Mutations in a minibinder directed at a Paracoccaceae transglycosylase

A leucine set among charged side chains on a target helix is the most distinctive residue of this site on a Paracoccaceae transglycosylase. The binder is a helical protein of 90 residues. All structures and outcomes here are computed, so each change in binding is a prediction rather than a measurement.

Target sequence: MKTWFALAALAVLTACGGGGDDHVQVERLYPGETVEMRLLIEDAADELDIPEALLHRVIQRESDYRANARNGPYYGLMQILPQTARTMGFRGEPRELLDPRVNLRYAGRYLRGAWLVADGDMDDAVMHYARGYYYTARDRCMLVETGLAQREVNRRCR

Starting binder sequence: MEEKRREAEKLWEEARSLLPNISEPELRQAAKLLLEKAKKAIETGSEKDYEKLKRRLEKAKEVYRASGSNSKAFEEILALVEELIEVLGG

The leucine is target L39, with V35 and L40 nearby and the acidic E36, E42, D43, D46 and E47 around it. The binder approaches with its second helix (P25, E26, Q29, L33, E36, K37) and its third (K52, R55, R56, K59, E62, V63). Both chains have an E36. Mutations always refer to the binder, and each design is made from and compared with the reference, the best design so far, initially the starting sequence.

R55L makes binding much less likely, by the model. Binder R55, on the third helix, forms a salt bridge with target D46, and with leucine there the complex can no longer be modelled with confidence. Leucine cannot pair with a carboxylate, so the lost charge is a plausible cause.

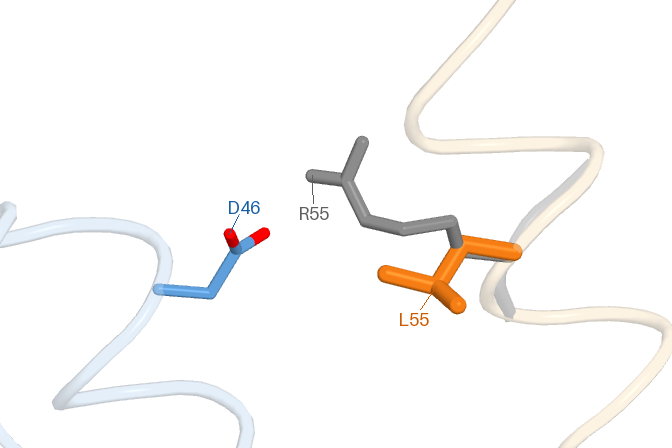
R55L near target D46, laid onto the earlier pose, with the old side chain gray, the new one orange and target residues blue. Only one of the repeated predictions is pictured each time, with dashes for its possible hydrogen bonds; a bond that most other predictions lack is treated as absent in the text.

E26N+V63I is predicted to be tolerated, with no clear gain. Binder N26 keeps the glutamate's contact with target V35 but removes a negative charge near target E36, while I63 adds V35 to the valine's contact with target L39. The binder shifts, bringing R56 against target L39, but its Q29 leaves target L39 and L40, and its L33 leaves target D43. Gains and losses may cancel, and the reference stays.

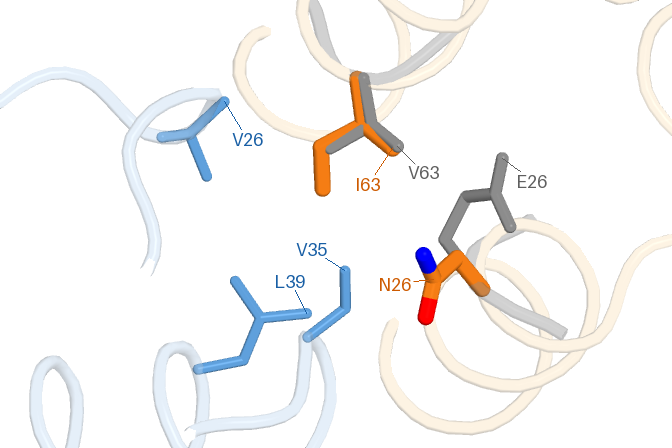
E26N+V63I with target V26, V35 and L39, the old binder laid onto the new pose.

With L33E+N70D, predicted binding is much weaker. Binder L33 rests against target L39 and D43, whereas N70 lies in a loop with no consistent target contact. The variant has no reliable placement. A carboxylate between a leucine and an aspartate would probably suit neither, although the two mutations are not tested separately.

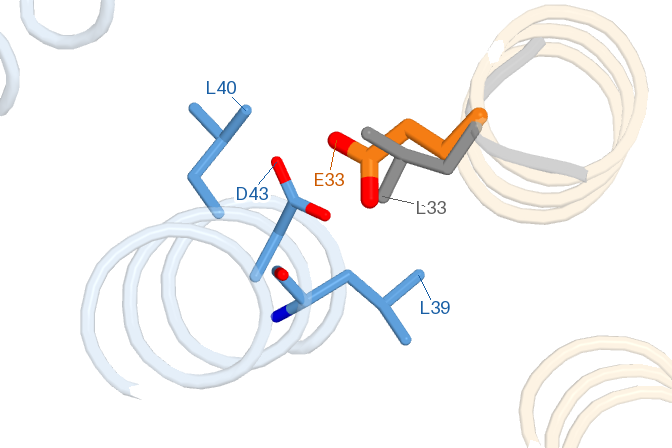
L33E with target L39, L40 and D43, laid onto the earlier pose.

A30V+A66M is predicted to be damaging. Binder A30, on the second helix, only grazes target L39, and A66, on the third, makes no lasting contact. Both replacements are bulkier and could crowd the interface or the binder's own helices, but the modelled complex is too uncertain to show this.

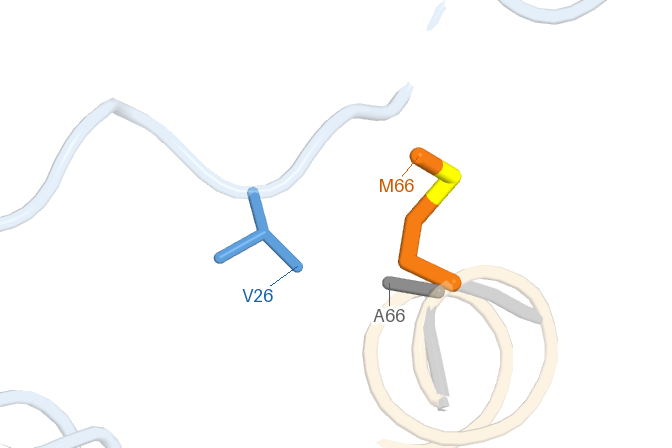
A66M near target V26, laid onto the earlier pose.

The design carrying E26Y+E62L is less likely to bind, by the model. Binder E26 lies against target V35 and close to E36, and binder E62 against target V24 and V26. Hydrophobic replacements might seem suited to these valines, yet no dependable binding arrangement emerges, and the old contacts do not explain why.

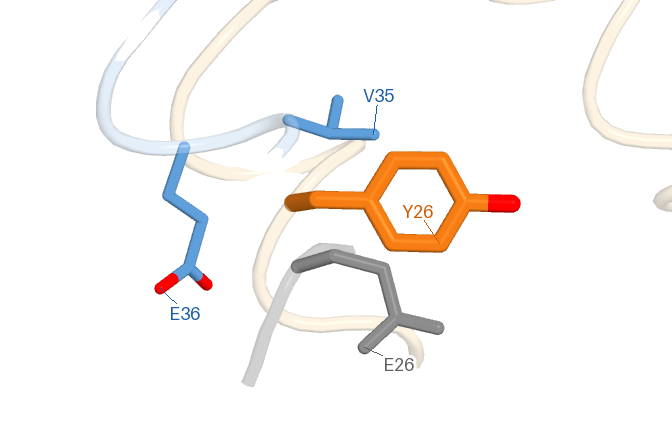
E26Y with target V35 and E36.

E26N+R56F is predicted to be advantageous. Binder R56 had formed a salt bridge with target D43; F56 gives this up and lays its ring against target L39 and D43. Binder N26 moves from target V35 to T34 and no longer puts a negative charge beside target E36.

The whole binder also shifts. Its L27 reaches target V35, its L33 trades target L39 for L40, its Q29 leaves both leucines, and its K59 comes near the like charge of target R38. Covering the target leucine with a ring and relieving repulsion could both contribute. The two mutations are carried forward as the new reference.

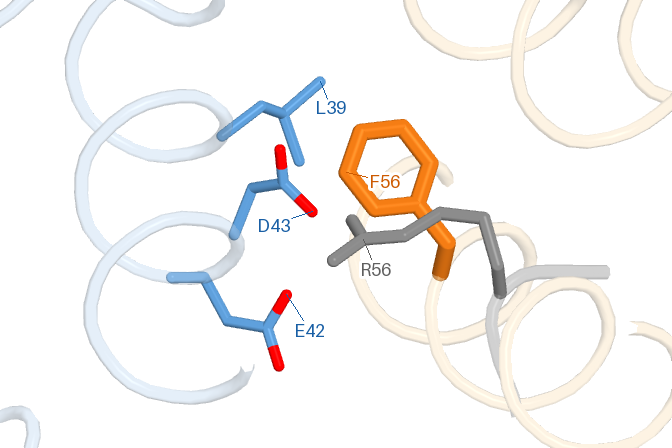
R56F with target L39, E42 and D43.

F56N weakens predicted binding greatly. Where the phenylalanine lay against target L39 and D43, the small, polar asparagine only brushes L39. Binder A30 gains a contact with target V35, but binder K59 loses a salt bridge to target E52. This single substitution suggests that a large side chain covering L39 matters in this pose, and F56 is retained.

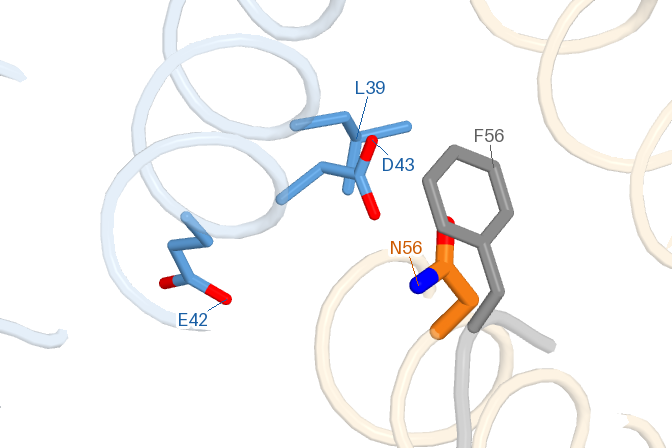
F56N with target L39, E42 and D43.

For N26Y, the prediction is strongly damaging. The tyrosine lies against target V35 and E36 instead of T34. Binder K52 gains contact with target D46, but binder L27 loses target V35, and binder K59 loses target L39 and its bridge to E52. The ring may displace L27 and disturb the fit farther along. Both designs with tyrosine here fare poorly, consistent with a position that has little room.

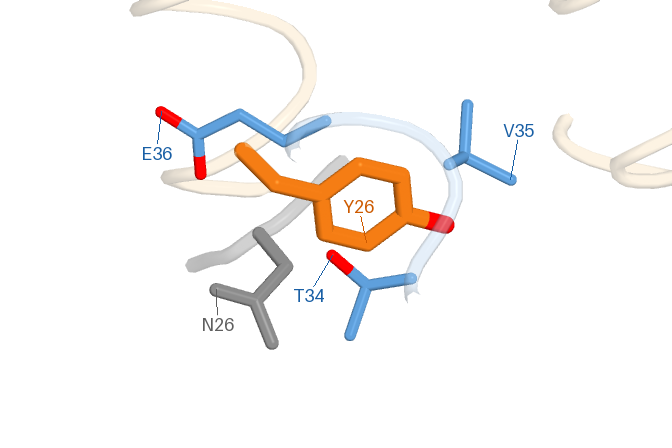
N26Y with target T34, V35 and E36.

Q29N makes the binder much more likely to bind, by the model. Binder Q29, on the second helix, already touches target E36, and asparagine keeps that contact while adding a hydrogen bond to it. The side chain is shorter by one methylene, which probably holds its amide at a better distance and with less freedom to move. Q29N joins the reference.

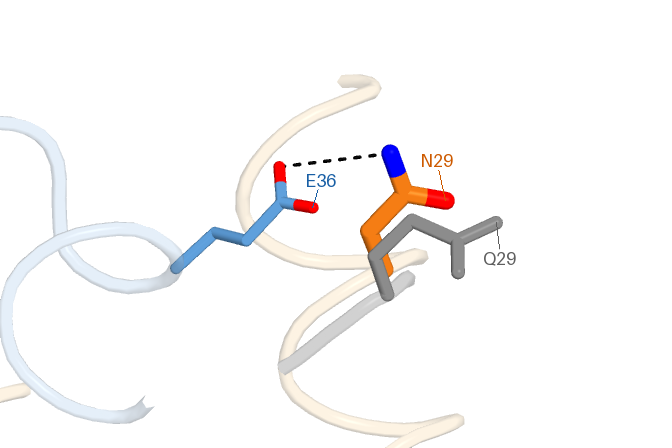
Q29N with target E36.

Predicted binding is stronger with K59R+E82K. Binder K59 touches target L39 and E42 and forms salt bridges with E42 and E52. Arginine keeps the E42 bridge but not the other contacts, and it remains near the positive target R38. Position 82, on the fourth helix, has no steady contact before or after.

The contacts therefore do not account for the gain. A guanidinium group may pair better with target E42, or a less negative binder may suit this acidic surface, but neither mutation is isolated. Both enter the reference.

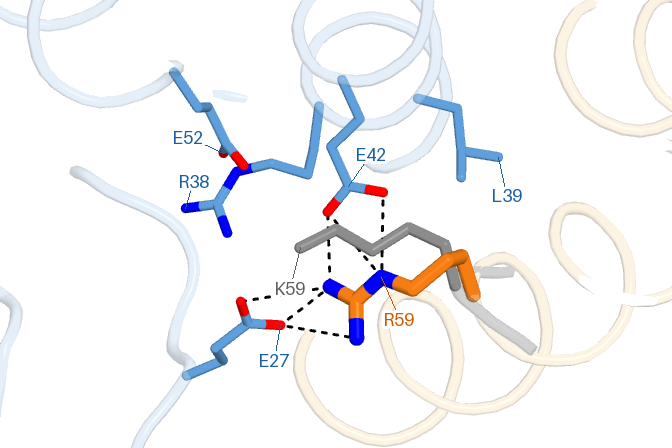
K59R with target E27, R38, L39, E42 and E52.

N29S+R59Q is predicted to be very damaging. Binder S29 still touches target E36 but lacks the hydrogen bond, and Q59 touches target E42 without a salt bridge. Neither the removal of a positive charge near target R38 nor a new bridge from binder K52 to target E47 compensates. Serine is probably too short and glutamine lacks the charge, though their shares of the loss are unknown.

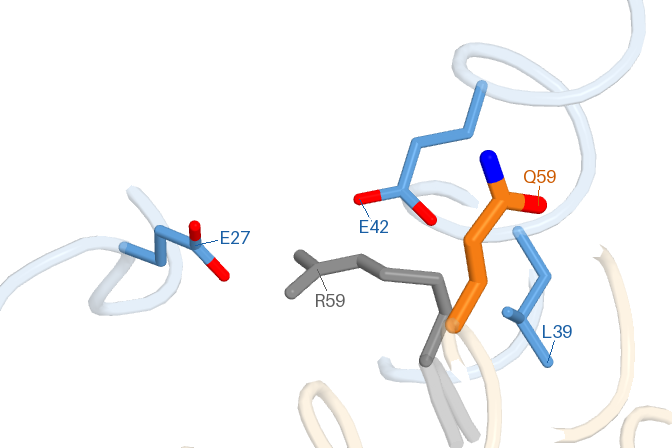
R59Q with target E27, L39 and E42.

By the model, K37Q+A66G leaves the binder far less likely to bind. Binder K37 forms a salt bridge with target D43, which glutamine scarcely reaches. Binder A66 lightly touches the target loop at E27 and R28, and glycine grazes only E27. Binder K52 picks up bridges to target D43 and E47, without rescuing the design. The lost K37 pairing may be responsible, as may glycine's tendency to loosen a helix.

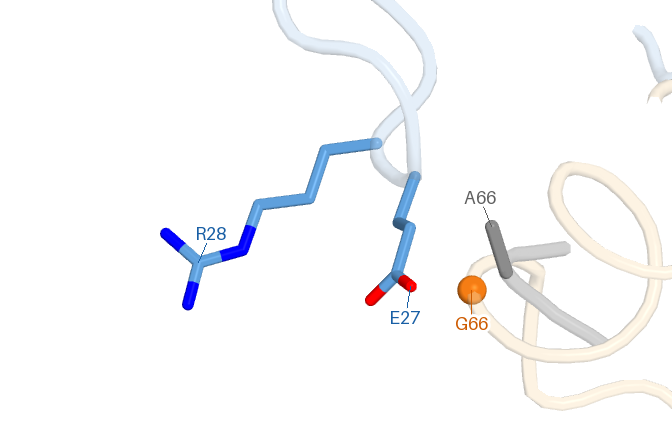
A66G with target E27 and R28.

S67G leaves predicted binding essentially unchanged. Serine and glycine at this third-helix position both make only glancing contact with target L29 and V35, so the hydroxyl appears to contribute little. Binder K52 again gains a bridge to target E47, with no evident benefit. The reference keeps S67.

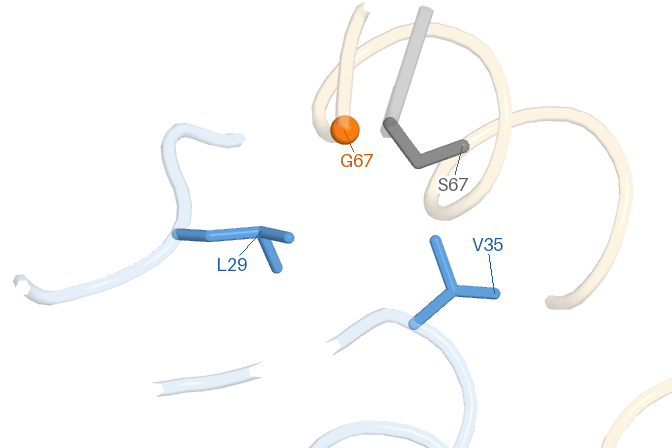
S67G with target L29 and V35.

L27I+N29Q gives weaker predicted binding. Binder I27 contacts target V35 as the leucine did, but the restored Q29 touches target E36 without a hydrogen bond, and binder A30 loses its contact with that glutamate. The result agrees with the earlier gain from Q29N alone, although an effect of the isoleucine cannot be excluded.

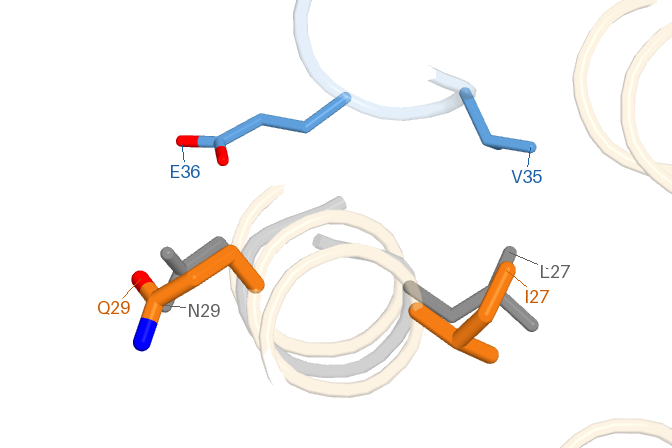
L27I+N29Q with target V35 and E36.

E36V is predicted to be severely damaging. Binder E36, on the second helix, forms a salt bridge with target R101, whereas the short, uncharged valine makes no consistent target contact. The bridge from binder K52 to target E47 reappears but does not make up the loss. The pairing with R101 thus seems important, and valine's lower helix propensity may add to the cost.

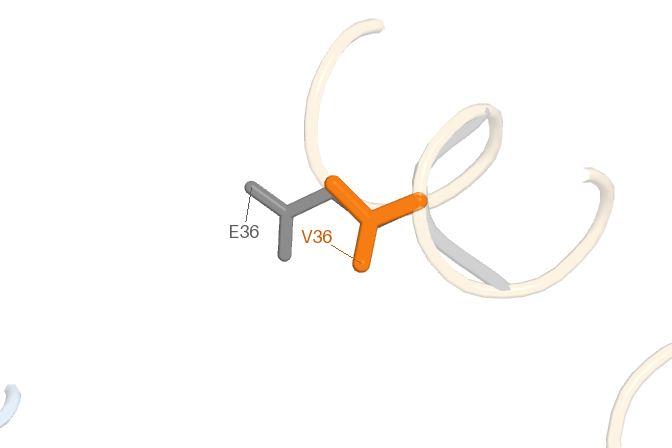
E36V, with the old binder laid onto the new pose and no target residue close enough to be drawn.

The best design overall carries E26N+Q29N+R56F+K59R+E82K. Its interface is modelled with confidence, and its predicted binding is much stronger than that of the starting binder.

Final binder sequence: MEEKRREAEKLWEEARSLLPNISEPNLRNAAKLLLEKAKKAIETGSEKDYEKLKRFLERAKEVYRASGSNSKAFEEILALVKELIEVLGG

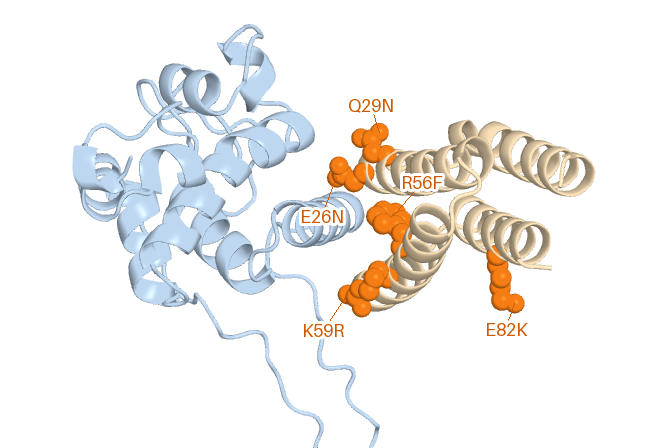
The final complex, with the target pale blue, the binder pale orange and side chains that differ from the start as orange spheres.

For this target, the predictions favor a hydrophobic center with well-placed polar partners around it. Binder F56, A60 and V63 cover target L39, binder L27 and V63 meet target V35, and binder L33 meets target L40 and R101. Position 56 does far better with a large ring than with a small amide. Around this center, the model prefers an asparagine at 29 to hydrogen-bond with target E36 and an acidic residue at 36 to pair with target R101. It also favors a compact, neutral residue at 26 beside target T34 and positive side chains at 37 and 59 for target D43 and E42, although that evidence comes mostly from paired mutations. Arginine at 55, which pairs with target D46 in the starting pose, is also worth keeping.

The predictions argue against tyrosine at 26, glutamine or serine in place of N29, and hydrophobic replacements for the charged residues at 36 and 55. Less certainly, they discourage an acid at 33, added bulk at 30 and 66, and glycine at 66. Extra salt bridges from binder K52 do not appear to substitute for the interactions at 29, 36, 37 and 59.